# Minibinder design against the β-sheet of CyaY

A tryptophan stands out from the β-sheet of CyaY, a bacterial iron-sulfur cluster assembly protein. Its indole ring lies beside a shallow patch of alanines and glycines, ringed by charged side chains. The starting design, a helical minibinder of 74 residues, covers this site with its second and third helices and the adjoining loops.

Target sequence: MEETEFNTLAEATLARIERALDACAADIDYELQAGGVLELEFGDGSKIIINRHAAAREIWVAARSGGFHFRHEDGRWIGTRDGAELFEALGRLASDQAGEAVSFA

Starting binder sequence: QHRRLSPEEYQRLAARLGVTLTRPARASSPEGEIVIIYALLMNQFAQEHGRSPTDEEFDELWREAKRHYEELAQ

In silico complex, binder last:
Amino acid sequence: MEETEFNTLAEATLARIERALDACAADIDYELQAGGVLELEFGDGSKIIINRHAAAREIWVAARSGGFHFRHEDGRWIGTRDGAELFEALGRLASDQAGEAVSFA
Amino acid sequence: QHRRLSPEEYQRLAARLGVTLTRPARASSPEGEIVIIYALLMNQFAQEHGRSPTDEEFDELWREAKRHYEELAQ
């Protein structure tokens, strides 16, 4: 995957996450920082940070439970360790930190 | 030991690590502050190595984030 294609796909993915957060009833604040870093803050003060690393061609997620990284495969972002799909994994992480069901799908 | 880090302290840390943080970062818990520092360290890693960390490197970055938080929060 070329870097330009990765950047385009990663930007679209972050925008989709933002739209899901806008539609979400849970108490989650977010801010898109320069460089394409998306920062979520939950009601208990915990964070999820979603970042992209073009050199690795990956999206990286830092959450209370640890770090996760995803590569693009056939139209989806797939976890490099466990094969989890990005939006499903974010749903689990955000639900745990929000204390209520959150979906990004 | 649990003092809240200022946006300026996060900016100075980002600058020392050679990573960009263009908006103030703040968290309302120690765990949230450590996650912010951890994300900065992961950015530094990507810039230096151009690859994903191994599981052991991830664990070391997490320990390093906690050390940075403790030093800054004094």
């Amino acid at each position: 995957m070329e870097e330009t294609e990765f950047n385009t796909l990663a930007e679209a993915t972050l925008a989709r996450i933002e739209r899901a957060l806008d539609a979400c009833a849970a108490d989650i604040d977010y801010e898109l920082q320069a460089g394409g870093v998306l920062e979520l803050e939950f009601g208990d003060g915990s964070k999820i940070i979603i970042n992209r690393h073009a050199a690795a061609r990956e999206i990286w997620v830092a959450a209370r439970s640890g770090g996760f990284h995803f590569r693009h495969e056939d139209g989806r972002w797939i976890g490099t360790r466990d094969g989890a799909e990005l939006f499903e994994a974010l749903g689990r992480l955000a639900s745990d930190q929000a204390g209520e069901a959150v979906s990004f799908a | 030991q649990h003092r809240r880090l200022s946006p300026e302290e996060y900016q100075r840390l980002a600058a020392r690590l050679g990573v960009t943080l263009t908006r103030p970062a703040r968290a309302s818990s120690p765990e949230g502050e450590i996650v912010i520092i951890y994300a900065l360290l992961m950015n530094q890693f990507a810039q230096e190595h151009g690859r994903s960390p191994t599981d052991e490197e991830f664990d070391e970055l997490w320990r390093e984030a906690k050390r940075h938080y403790e030093e800054l929060a004094q």

All structures and binding outcomes here come from computation, with nothing measured at the bench. Each candidate is made from, and compared with, the best design so far, called the parent sequence.

## 1. V35T+D55N+W62H

Binder Val35, in helix 2, rests on target Lys47, Ile49, Ala62 and Ala63. In helix 3, Asp55 forms a salt bridge with target Arg81, while Trp62 has no lasting contact. The candidate is predicted to bind far better and becomes the parent sequence.

Thr35 keeps the valine's partners except Ala63, Asn55 touches Arg81 without the salt bridge, and His62 grazes target Ala63 through Gly66. Binder Pro53 gains a backbone hydrogen bond to target His69 and Phe58 reaches target Phe68, though Arg26 loses its backbone bond to target Lys47. Threonine may suit a partly polar site, or removing the bulky tryptophan may let helix 3 settle; the mutations are not separated here.

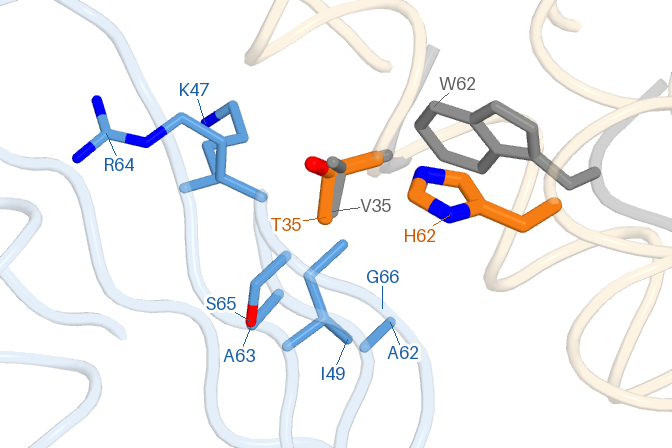
V35T and W62H, with old side chains in gray, new ones in orange, and target residues including Lys47, Ile49, Ala62 and Arg64 in blue. Only one of the repeated predictions is pictured each time, with dashes for its possible hydrogen bonds; the text follows the consensus of the predictions, so the two can differ.

## 2. T35L

Binder Thr35 sits against target Lys47, Ile49 and Ala62. With leucine there, the design is predicted to bind worse.

Leu35 keeps those partners and adds target Ile48 and Ala63. Touching more residues need not mean fitting better: the space between helix and sheet probably favors a compact side chain.

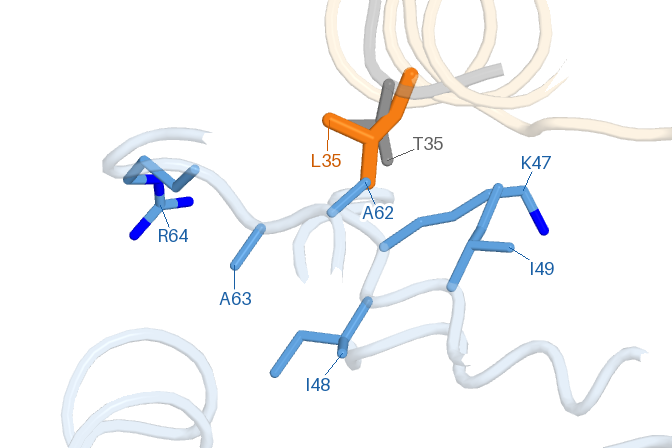
T35L beside target Lys47, Ile48, Ile49, Ala62 and Ala63.

## 3. E31Y+A46E+H62Q

Binder Ala46 lies on target His53 and Trp60. Binder Glu31 only brushes target Ser46 and Arg64, and His62 skims the stretch around Arg64. This combination is far inferior by the score.

Glu46 hydrogen-bonds to target His53 and Gln62 to the backbone of target Arg64, while Tyr31 stays marginal. However, the binder's first loop loses its polar links from Arg23, Ser28 and Ser29 to target Glu31, Glu41 and Gly45, respectively. Those losses, and perhaps the cost of placing a carboxylate against an indole, may outweigh the new bonds.

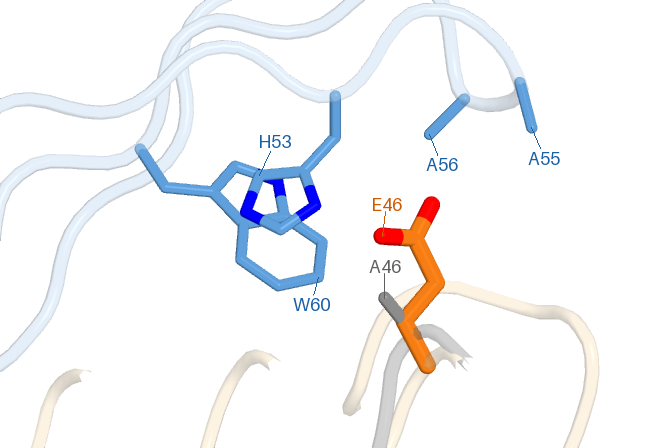
A46E with target His53, Ala55, Ala56 and Trp60.

## 4. N55D+F58M+H62Y

In the binder, Asn55 touches target Arg81, Phe58 spans target Trp60, Gly67, Phe68 and His69, and His62 makes only glancing contact. Predicted binding is worse.

Asp55 restores the salt bridge and Tyr62 bonds to the backbone of target Arg64, but Met58 reaches neither Trp60 nor Phe68. Binder Arg23, Ser28 and Pro53 also lose polar links. The missing aromatic ring is a plausible cause, although it is not tested alone.

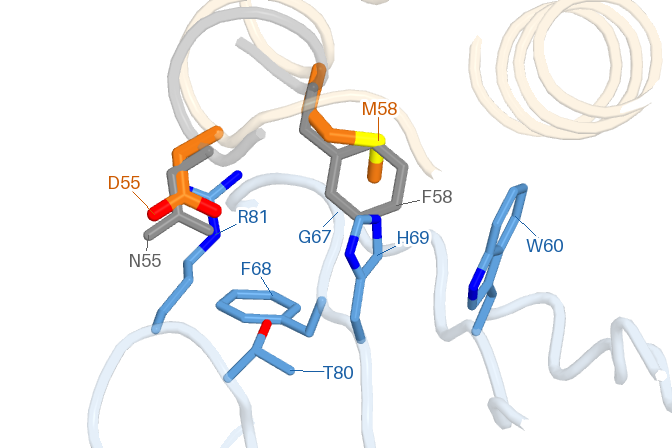
F58M and N55D near target Trp60, Phe68, His69 and Arg81.

## 5. G32D+T35V+F58M

Binder Gly32 lightly touches target Gly45 through Lys47, Thr35 lies by target Ile49, and Phe58 meets the target's aromatic cluster. The result is predicted to bind far worse.

The binder shifts on the sheet. Asp32 pairs with target Arg64, Val35 leaves target Lys47 and Ile49, and Met58 again misses target Trp60 and Phe68. Binder Thr22 finds new hydrogen bonds, but Arg23, Ser28 and Ser29 lose their polar links. A side chain in place of glycine may push the helix out of position.

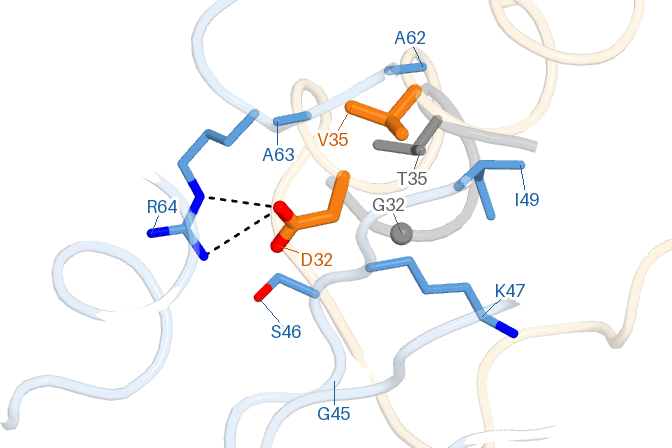
T35V and G32D with target Ser46, Lys47, Ile49, Ala62 and Arg64.

## 6. N55D

Binder Asn55 leans on target Arg81. Returning it to aspartate is superior by the score, and this candidate becomes the parent sequence.

Asp55 still touches Arg81, although this model shows no salt bridge. Binder Phe45 now meets target Trp60, while Ser52 hydrogen-bonds to target His69 and Pro53 rests against it. A negative charge near the arginine probably helps seat this region. The result also suggests that the gain in candidate 1 comes from V35T, W62H or both.

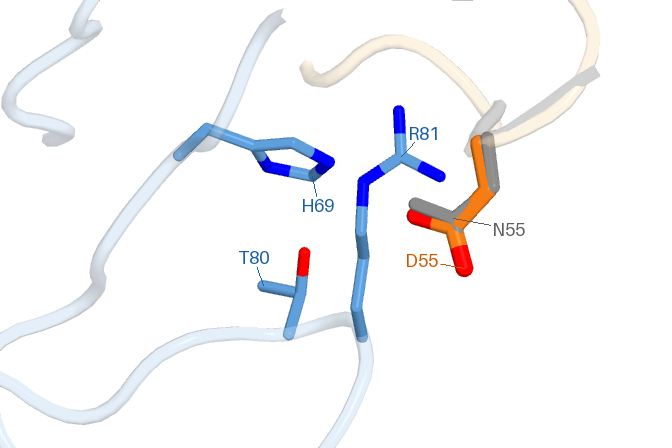
N55D alongside target His69, Thr80 and Arg81.

## 7. T35V+F58M

Binder Thr35 contacts target Lys47, Ile49 and Ala62, and Phe58 contacts target Trp60 and Gly67 through His69. Together the mutations give far worse predicted binding.

Val35 adds target Ala63, while Met58 loses Trp60. The contacts just gained by binder Phe45, Ser52 and Pro53 disappear, although Ile36 reaches target Ile49 and Asp55 bonds to target Thr80. Every Met58 variant gives up that position's contact with Trp60, which suggests that a flexible thioether replaces the flat ring poorly. Valine may share the blame.

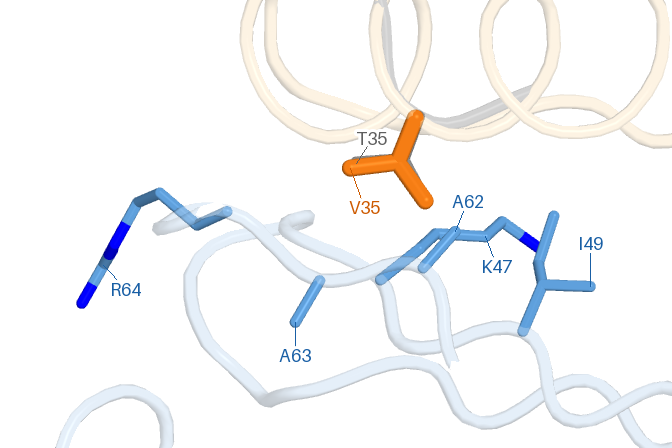
T35V facing target Lys47, Ile49, Ala62 and Ala63.

## 8. A46L

The methyl group of binder Ala46 fits against target His53 and Trp60. Leucine proves far inferior by the score.

Leu46 touches the same pair, but binder Tyr38 loses target Ala62, Phe45 loses target Trp60, and Ser52 loses its bond to target His69. The larger side chain likely acts as a wedge, lifting other residues off the sheet.

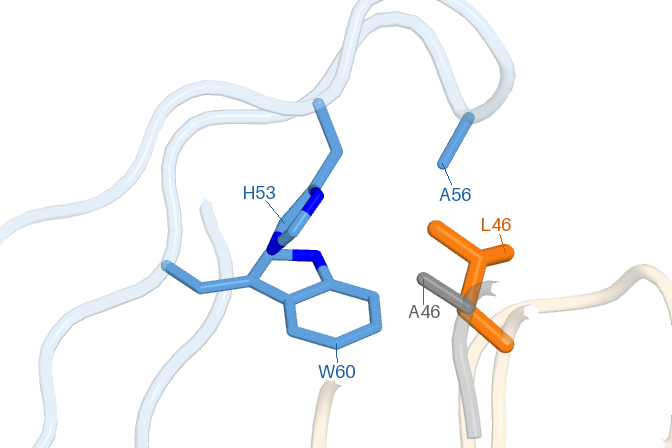
A46L next to target His53, Ala56 and Trp60.

## 9. R23P

Binder Arg23, in the first loop, lies along target Gln33 and forms a salt bridge with target Glu31. The proline variant is predicted to bind worse.

Pro23 retains only the Gln33 contact. Losing the charge pair is the simplest explanation, though proline may also constrain the loop.

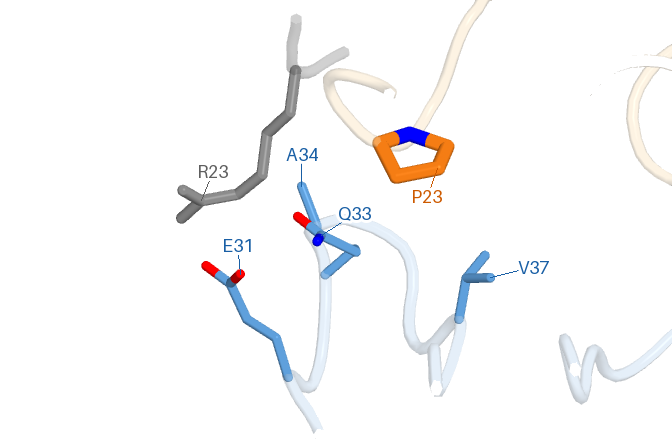
R23P with target Glu31, Gln33, Ala34 and Val37.

## 10. I36S

Binder Ile36 presses against target Lys47. By the score, serine is inferior here.

Ser36 hydrogen-bonds to the lysine, but binder Ala27 loses contact with it and Ser28 loses its bond to target Glu41. Lysine has a long hydrocarbon stem, and covering it appears to be worth more than an exposed hydrogen bond.

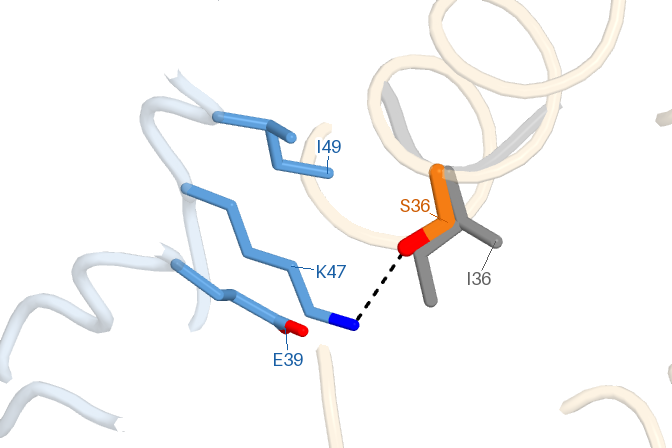
I36S near target Glu39, Lys47 and Ile49.

## 11. S52R+D55Q

Binder Ser52, in the second loop, hydrogen-bonds to target Glu58 and His69, and Asp55 touches target Arg81. This candidate is predicted to bind far worse.

Arg52 forms a salt bridge with Glu58 but also approaches the like charge of target Arg71. Gln55 hydrogen-bonds to Arg81. Binder Pro53 loses its hold on His69, and Phe45 leaves target Trp60. Bulk, repulsion and the removal of a negative charge could all contribute.

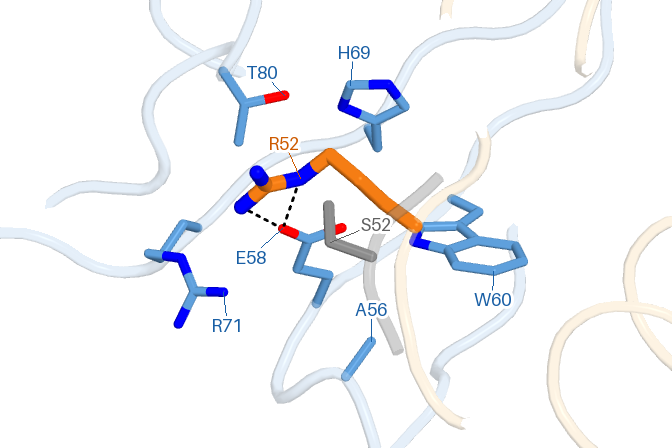
S52R among target Glu58, Trp60, His69, Arg71 and Thr80.

## 12. Y38F+L41F+N43Q

Binder Tyr38 covers target Ala62, Gly66 and Gly67 and hydrogen-bonds to the Gly67 backbone. Asn43 bonds to target Asn51, while Leu41 has no stable partner. The triple mutation is inferior by the score.

Phe38 keeps the packing without the hydrogen bond, and neither Phe41 nor Gln43 holds a target contact. Binder Met42, Phe45 and Ala46 each lose some packing. The tyrosine hydroxyl and the shorter amide probably help position helix 2, but their effects cannot be told apart.

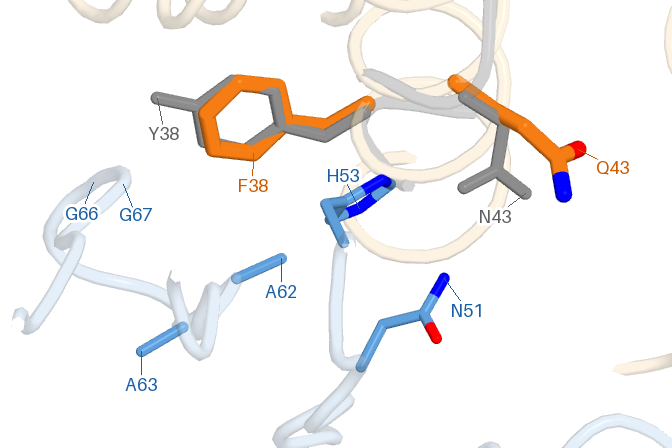
Y38F and N43Q with target Asn51, His53, Ala62, Gly66 and Gly67.

## 13. R51K+D59G

Binder Arg51 grazes target Ala56 and Trp60, and Asp59 forms a salt bridge with target Arg81. Binding is predicted to be far worse after the change.

Lys51 makes the same faint contacts, whereas Gly59 makes none. Binder Ala27 and Pro53 lose packing, although binder Glu31 pairs with target Arg64. D59G is the likelier cause, since it removes a charge pair and puts a flexible glycine in a helix.

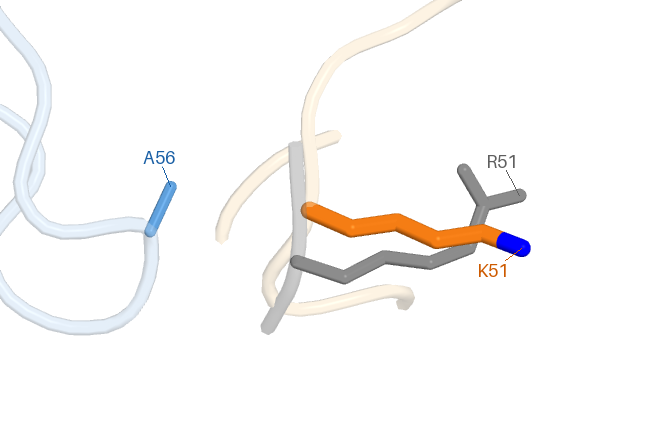
R51K beside target Ala56.

## 14. E31Q+G32L+R51K

Binder Glu31 rests on target Arg64, Gly32 skims target Gly45 through Lys47, and Arg51 brushes target Ala56 and Trp60. The score marks this candidate as far inferior.

Gln31 only just reaches target Glu41 and Gly45, and Leu32 and Lys51 have no lasting contacts. The binder's first loop loses interactions at Arg23, Ala27 and Ser28. As in candidate 5, replacing Gly32 accompanies a disturbed loop, suggesting that there is little room at this position.

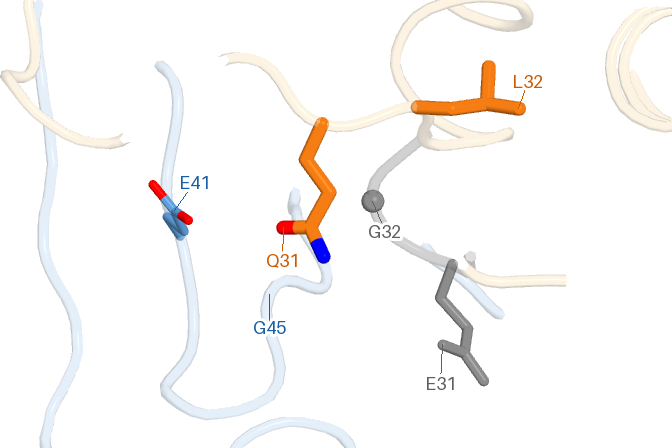
E31Q and G32L near target Glu41 and Gly45, with the old binder overlaid on the new pose.

## 15. P53Q+D55Q+H62Q

Binder Pro53 sits on target Trp60 and His69, with a backbone hydrogen bond to the latter. Asp55 touches target Arg81, and His62 lies loosely by target Arg64. With glutamine at all three positions, the design is predicted to bind far worse.

Gln53 keeps only the His69 packing, Gln55 hydrogen-bonds to Arg81, and Gln62 remains peripheral. Binder Phe45 and Phe58 also leave Trp60, and Asp59 loses its salt bridge. Uncovering the indole and weakening the charge pairing probably both matter.

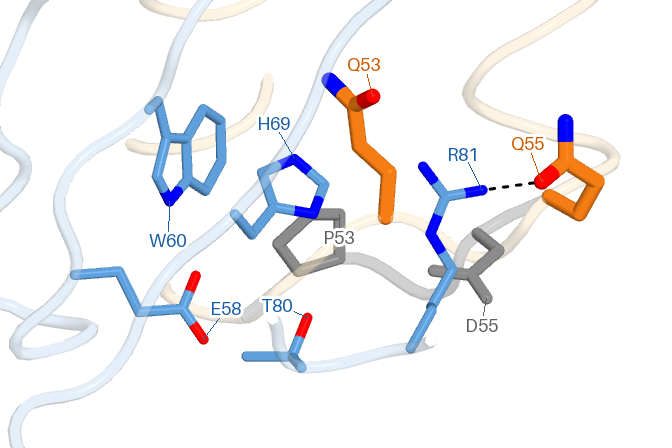
P53Q and D55Q with target Glu58, Trp60, His69 and Arg81.

## 16. E9D+R26S

Binder Glu9, in helix 1, makes no persistent target contact, and Arg26 bonds through its backbone to target Lys47. The pair is predicted to bind better and is carried forward.

Asp9 likewise has no partner, and Ser26 keeps the backbone bond. The contacts do not explain the gain.

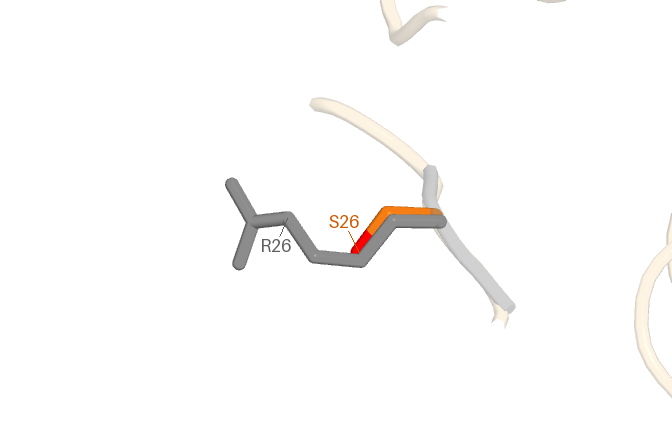
R26S, with no target residue near enough to be drawn.

## What CyaY wants from a binder

The best design is candidate 16, which differs from the start by E9D+R26S+V35T+W62H. It is predicted to bind far better than the starting design, and its interface is modelled with confidence.

Final binder sequence: QHRRLSPEDYQRLAARLGVTLTRPASASSPEGEITIIYALLMNQFAQEHGRSPTDEEFDELHREAKRHYEELAQ

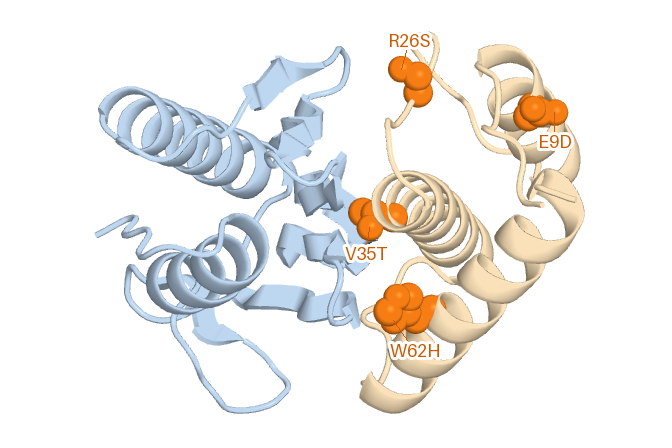
The final complex, with the target in pale blue, the binder in pale orange and side chains that differ from the start as orange spheres.

The predictions favor a close nonpolar cover over target Trp60, supplied by binder Met42, Phe45, Ala46, Pro53 and Phe58. Position 46 does best small. The case for an aromatic ring at 58 and proline at 53 rests on combined mutations.

Along the sheet, they favor compact Thr35, hydrophobic Ile36 against target Lys47, and probably glycine at binder position 32. Binder Tyr38, Asn43 and Ser52 add hydrogen bonds that appear worth keeping. At the rim, complementary charges are favored: binder Arg23 for target Glu31, and binder Asp55 and Asp59 for target Arg81.

The changes to avoid are added bulk at binder positions 35 and 46, and probably at 32 and 52, a small polar residue at 36, and removal of those rim charges. A new hydrogen bond or salt bridge seldom improves predicted binding when existing packing or loop contacts are lost with it.